# A minibinder along the strands of a LacX-related protein

The surface covered by this binder was a stretch of extended strands and adjoining loops on a LacX-related protein from Gemmiger formicilis. It offered backbone groups for hydrogen bonding, many nonpolar side chains and scattered charges. All structures and binding effects described here were computed, and none was measured.

Target sequence: MEKTVRHTLAVYNPSEPELRFGIGYHPAFAIPFDDAHTPADYEFRFDKLESPLCVSCLPNGLLNGTDYHYLARNTRTVPLTDDLFDNDSHCMLNLRSKTLAIVEKDTGRAVRCNIEGYPYVLIWSKPEKPYRFVCIEPWHSLPGEENGPLTWEDRPCAAALHPGETWSTTLCTTFER

Starting binder, 66 residues: DRFTVTIRVDRTKNSVIIQLRYEDDGIPVASITIFFGFDFVDDDDDDDDPDLELKLEVELDDDDDN

Co-folded model of the target and the binder:
Amino acid sequence: MEKTVRHTLAVYNPSEPELRFGIGYHPAFAIPFDDAHTPADYEFRFDKLESPLCVSCLPNGLLNGTDYHYLARNTRTVPLTDDLFDNDSHCMLNLRSKTLAIVEKDTGRAVRCNIEGYPYVLIWSKPEKPYRFVCIEPWHSLPGEENGPLTWEDRPCAAALHPGETWSTTLCTTFER
Amino acid sequence: DRFTVTIRVDRTKNSVIIQLRYEDDGIPVASITIFFGFDFVDDDDDDDDPDLELKLEVELDDDDDN
């Protein structure tokens, strides 16, 4: 039995000038799904083969701005290892997959998010052990860079909305049994 | 055993934060946090200041077909 929750955000510009904004989702999903499991029983799963190219993060969670690295190569899975988030989040660019899930390997129980159409997808948890949750974060804008612009108008990745325009996005989260 | 909603506005960071906490039988299973950033105009006396409107709709869909 599956349950799906949809969070639709709509942004409207009733003003006369063009305005810029950033928007994203930061869902956190509790793991393990029961007391019989541990974090080692879980992995992130893409629905296509991926070599996720990531923007490197600083320890404070802000983006490095210049450095890139591959999280993995030619894989559908990233194991939830104890050290995965020691350097904070992984901000993945231009993924091919339409969904990303956290999956309990022995049962197939999962939480799955749509990621199609999001230029940035982060995975994260606190670097404390054991993990008590994981995040799958689809964003239409990047988090701030250290020492970068403080206003959305000055950020080159910020979306723009003309007068009278409405922009929308939907996060579909499915709890799979 | 559905969700609760918390909304915070942080004008010092030009952001609105909406948090929904989802529970199953009283046990927290998910927290959906939404970040919306735009340049706030700090004023209560000028109707010409630009502003964006954000609307959130939440739909729960159960595939047991009723």

The binder's third strand paired with the target's backbone from G22 to A30, and its fourth strand paired with target T4 to Y12. Each trial changed binder residues in the best design so far and was compared with that design.

## The two pairing strands

Trial 1 introduced I34W/D39N in the third strand, and computed binding went down. I34 had rested against target L9 and Y25, while D39 had touched target T151 and W152 and hydrogen-bonded to the backbone of W152 and E153. The variant could not be placed reliably on the target. Tryptophan may have been too bulky, but neither change was tested alone.

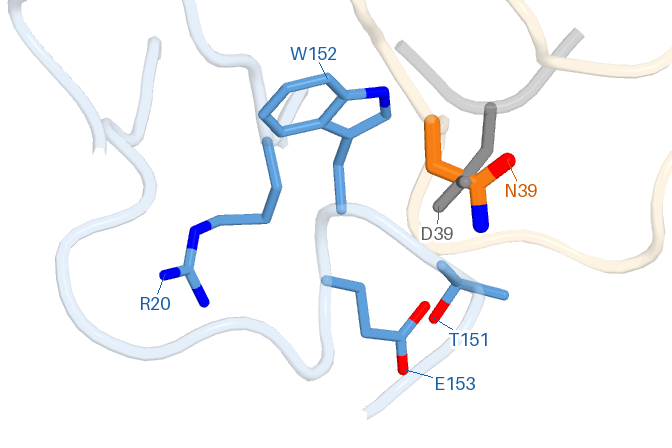
D39N beside target R20, T151, W152 and E153, with the old side chain gray, the new one orange and target residues blue. These views use one predicted model apiece and draw its polar contacts as dashes; only those that persist from model to model count as bonds in the text.

With L54V in trial 2, predicted binding was weaker. This fourth-strand leucine had contacted target L9, and the valine variant yielded no dependable model of the complex. Valine is one carbon shorter and may have lacked the necessary reach.

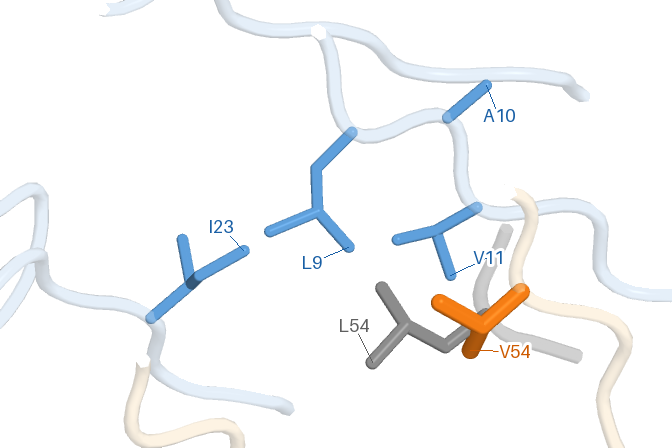
L54V with target L9, A10, V11 and I23.

Trial 3 made I32F, and computed binding went up. Isoleucine in the third strand had met target H7 and P27. Phenylalanine kept both and added target F29, T173 and F175, suggesting that its ring filled a largely nonpolar space more completely. Binder D24 also gained a salt bridge to target K3. I32F was carried forward.

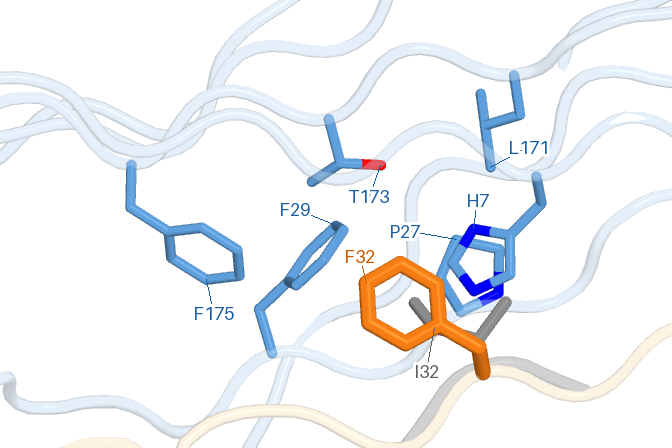
I32F among target H7, P27, F29, T173 and F175.

Predicted binding was stronger after F35Y/D39E in trial 4. Tyrosine preserved the backbone bond to target G24 and the contacts with target H26 and W139. Glutamate stayed near the like-charged target E153, but lost the bond to its backbone and gained a backbone pairing with target R20.

Elsewhere, binder Y22 gained a hydrogen bond to target H7, binder P28 replaced V29 as the backbone partner of target A30, and the D24 salt bridge disappeared. Longer strand pairing may have helped, though neither change could be credited separately. Both were kept.

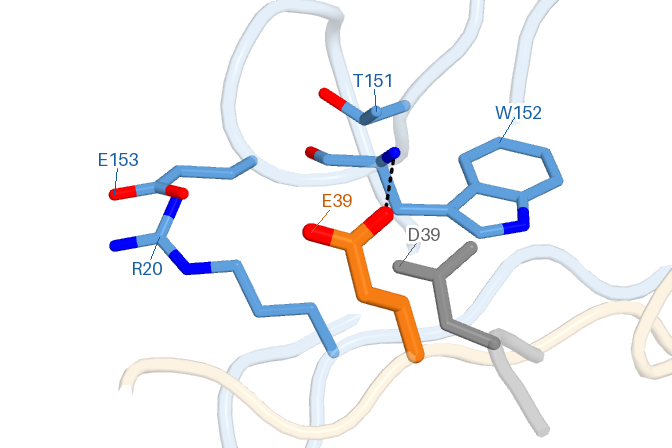
D39E near target R20, T151, W152 and E153.

Trial 5, A30I/G37F, left computed binding about the same. Isoleucine added contacts with target A30 and F133. Phenylalanine, where glycine had offered only backbone, reached target G22, W139, L142, P143 and W152. Binder E39 and V41 meanwhile lost contacts with target T151 and E153, respectively. Gains and losses may have cancelled, and the pair was not retained.

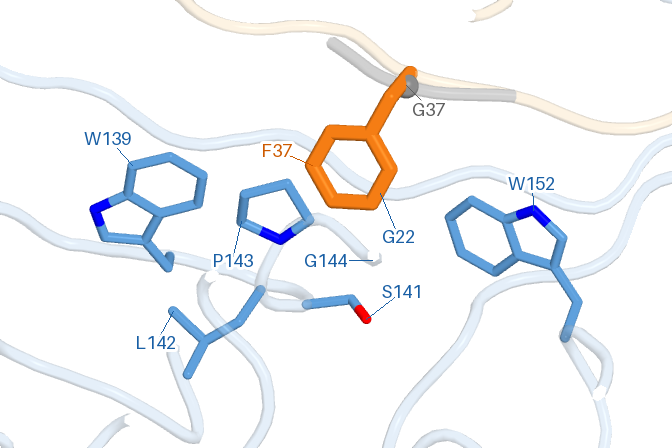
G37F with target G22, W139, L142, P143 and W152.

A30Y in trial 6 sent computed binding sharply down. Tyrosine touched target F29 and F175, but alanine's backbone bond to target A28 was gone, as were the hydrogen bonds from binder P28 and Y22. Isoleucine had preserved the A28 bond, so the larger ring probably pushed the strand out of alignment.

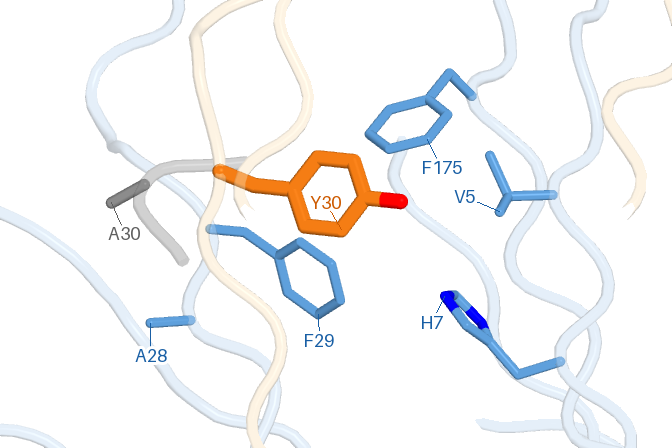
A30Y near target A28, F29 and F175.

## The second strand and the flanks of the interface

Trial 7 tested D24V, and predicted binding was stronger. The second-strand aspartate had no consistent target partner at this stage, and valine only grazed target K3. Around it, binder D1 formed a salt bridge with target K3, binder F3 met target V5, and binder Y22 met target F175 while losing its bond to target H7. The benefit was probably indirect, perhaps because valine suits a strand better than aspartate does. D24V was adopted.

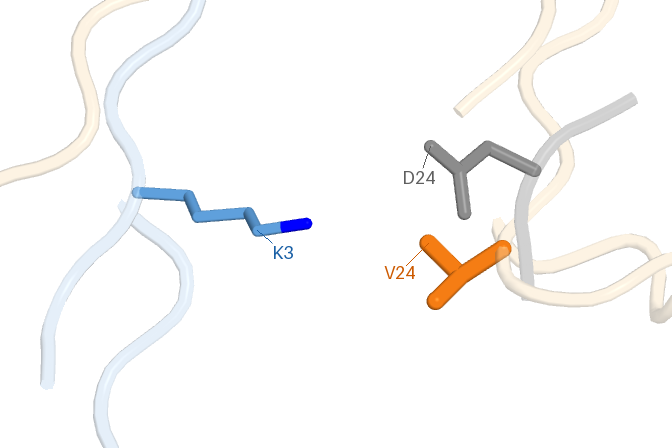
D24V beside target K3.

Computed binding went down with F38L in trial 8. The third-strand phenylalanine had covered target L19 and F21, whereas leucine reached only L19. Binder L52 also lost touch with target L19. The ring seemed to hold a small hydrophobic cluster together.

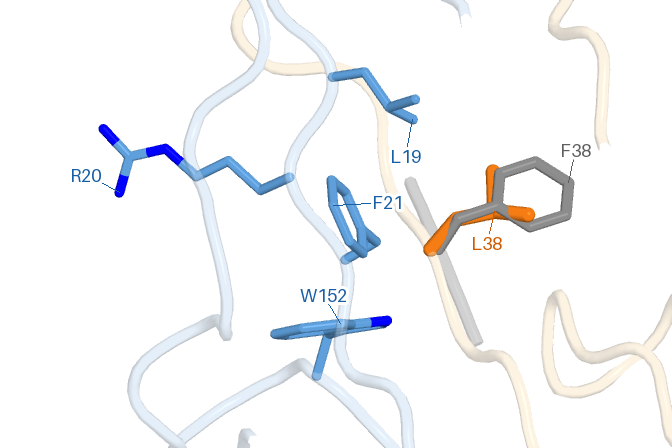
F38L with target L19, R20, F21 and W152.

In trial 9, D63N made little difference to predicted binding. This tail residue kept its backbone bond to target E2 and no longer placed a negative charge beside it. That repulsion apparently cost little, and aspartate stayed.

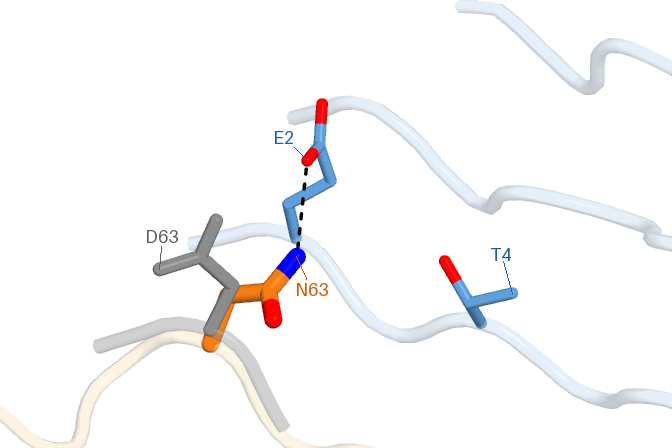
D63N near target E2 and T4.

Trial 10 made V29L, and predicted binding was far weaker. Valine had bonded to the backbone of target A30 and leaned on target F175. With leucine, no trustworthy bound arrangement emerged. Valine's compact shape, branched close to the backbone, may have steadied the third strand, but the contacts could not confirm this.

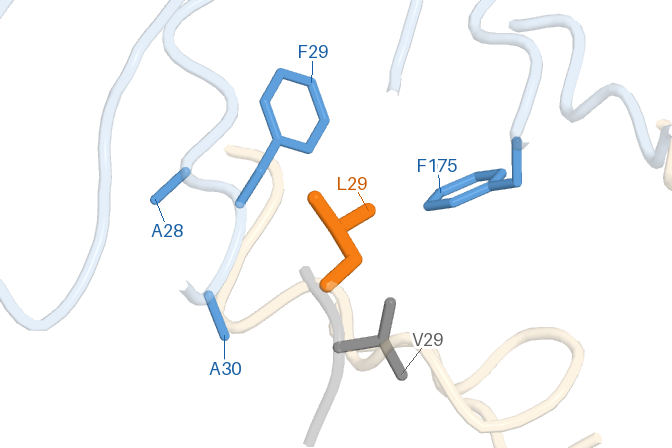
V29L among target A28, F29, A30 and F175.

Computed binding held roughly level with D51N in trial 11. The loop residue kept its backbone bond to target S15 and added another hydrogen bond to it. Such a bond may gain little over bonding to water, and the change was set aside.

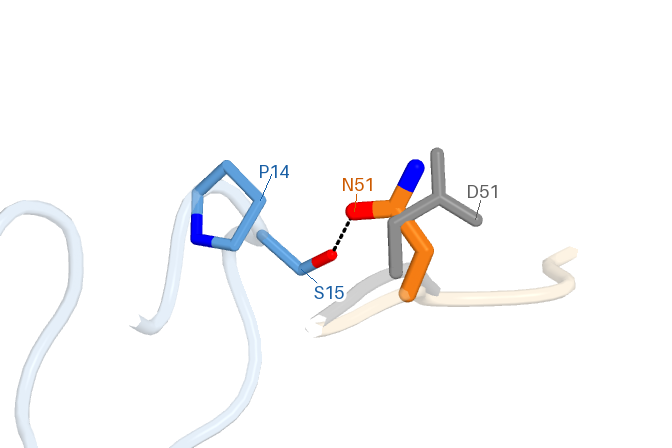
D51N beside target P14 and S15.

V24K, in trial 12, brought computed binding down. Valine's light touch on target K3 gave way to no lasting contact, and binder F3 and F32 left target V5, although binder L60 reached it. Repulsion from target K3 was possible, but aspartate had also fared worse than valine, so a preference for a compact, uncharged residue better fitted both results.

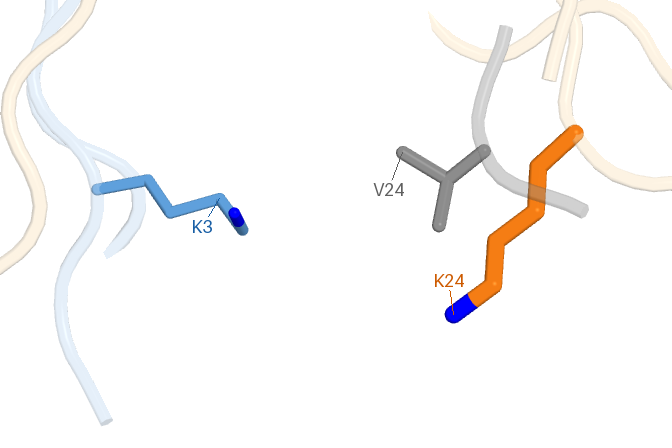
V24K near target K3.

## The middle and ends of the third strand

Predicted binding was weaker when trial 13 introduced F32L. Phenylalanine had spanned target V5, H7, P27, F29, T173 and F175. Leucine retained only H7 and P27 and picked up target Y25. Together with the earlier isoleucine, this suggested that the site preferred a broad ring to a smaller aliphatic group.

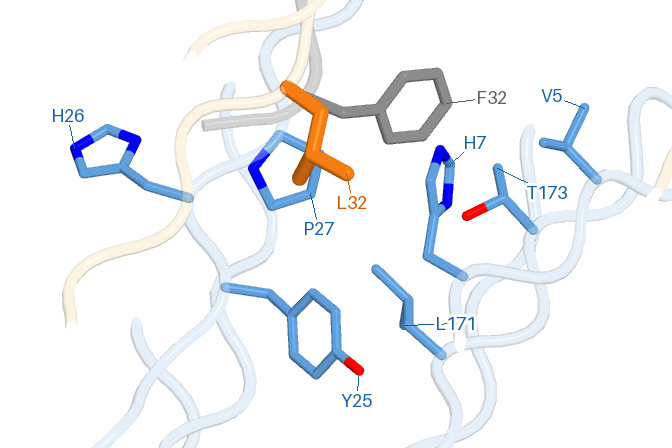
F32L among target V5, H7, Y25, P27 and T173.

Trial 14 combined P28R/F36V/G37F, and computed binding went up. Proline had only brushed target A30, while arginine lay against it and took over the backbone bond from binder V29. Unlike proline, arginine has a backbone NH available for strand pairing. Valine at 36 kept target I23 but gave up V11 and F21, and the new F37 settled against target G22, W139, S141, L142 and P143. Binder Y22 also hydrogen-bonded to target H7 and T173.

Because G37F had brought no net gain alongside A30I, its value may have depended on its companions. All three changes were carried forward, with their separate shares unknown.

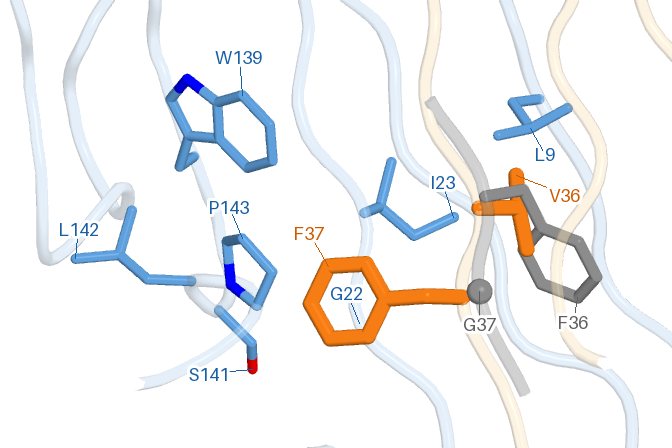
G37F and F36V with target G22, I23, W139, S141, L142 and P143.

## The loops and the tail

Trial 15 revisited D63N, and predicted binding was essentially unchanged. Asparagine formed a backbone bond to target E2, which aspartate had scarcely reached in this design. The tail again seemed to matter little, and D63 remained.

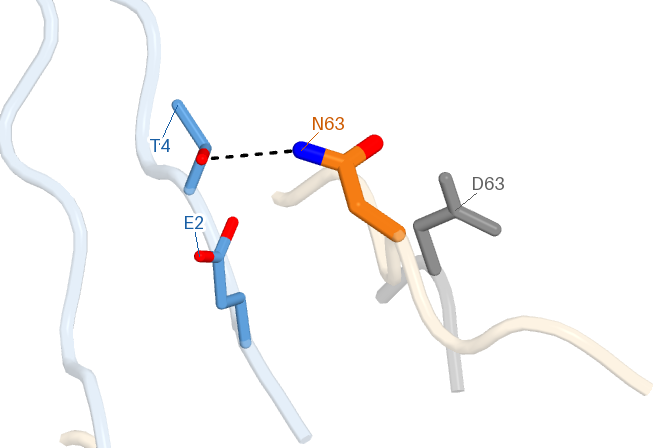
D63N with target E2 and T4.

With D10S/D51E in trial 16, computed binding stayed about where it was. Neither residue at first-strand position 10 engaged the target consistently. Glutamate at 51 kept the bond to target S15, as one would expect of a backbone interaction. Neither change was kept.

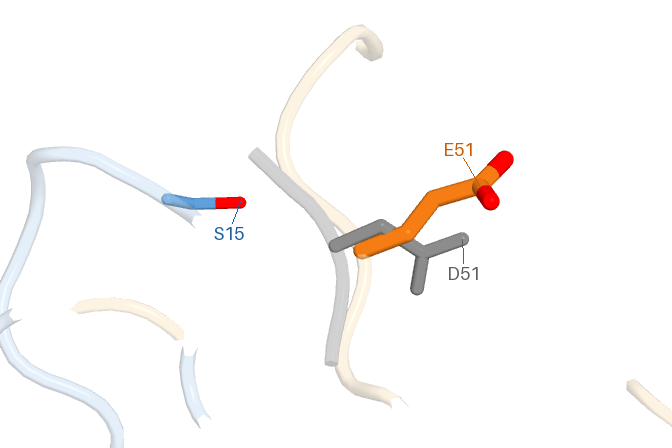
D51E beside target S15.

Trial 17 joined D25N/L52I/D61T, with no clear shift in predicted binding. Asparagine exchanged a salt bridge to target K3 and contact with R177 for hydrogen bonds to the backbone of target M1 and F175. Isoleucine added target V11 to its contact with L19. Threonine lost the salt bridge to target R6 but added a bond to the backbone of target T4. These exchanges may have balanced out, and the set was not adopted.

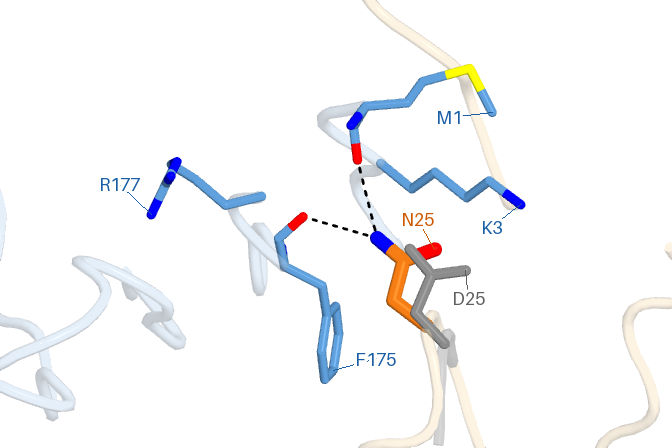
D25N near target M1, K3, F175 and R177.

## What the target asks of a binder

The best design overall came from trial 14 and carried D24V/P28R/I32F/F35Y/F36V/G37F/D39E. Its predicted binding was far stronger than that of the starting binder, and its interface was modelled with confidence.

Final sequence: DRFTVTIRVDRTKNSVIIQLRYEVDGIRVASFTIYVFFEFVDDDDDDDDPDLELKLEVELDDDDDN

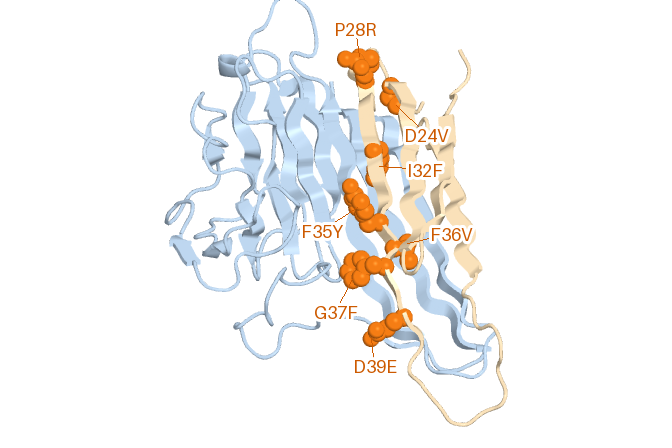
The whole final complex, with the target pale blue, the binder pale orange and side chains that differ from the start as orange spheres.

The predictions favored a binder whose third and fourth strands paired with the target's backbone and supplied nonpolar side chains of suitable size. The clearest preferences were for phenylalanine at binder position 32, near target H7 and P27, and at 38, over target L19 and F21. Valine was favored at 24 and 29, and leucine at 54. R28, Y35, V36, F37 and E39 belonged to favored combinations, without individual evidence.

The models argued against shrinking binder residues 32, 38 or 54, placing leucine at 29 or tyrosine at 30, putting a charge at 24, and combining I34W with D39N. Polar swaps at 51 and 63 offered little. Above all, the predictions favored filling the target's nonpolar patches while keeping the strands paired.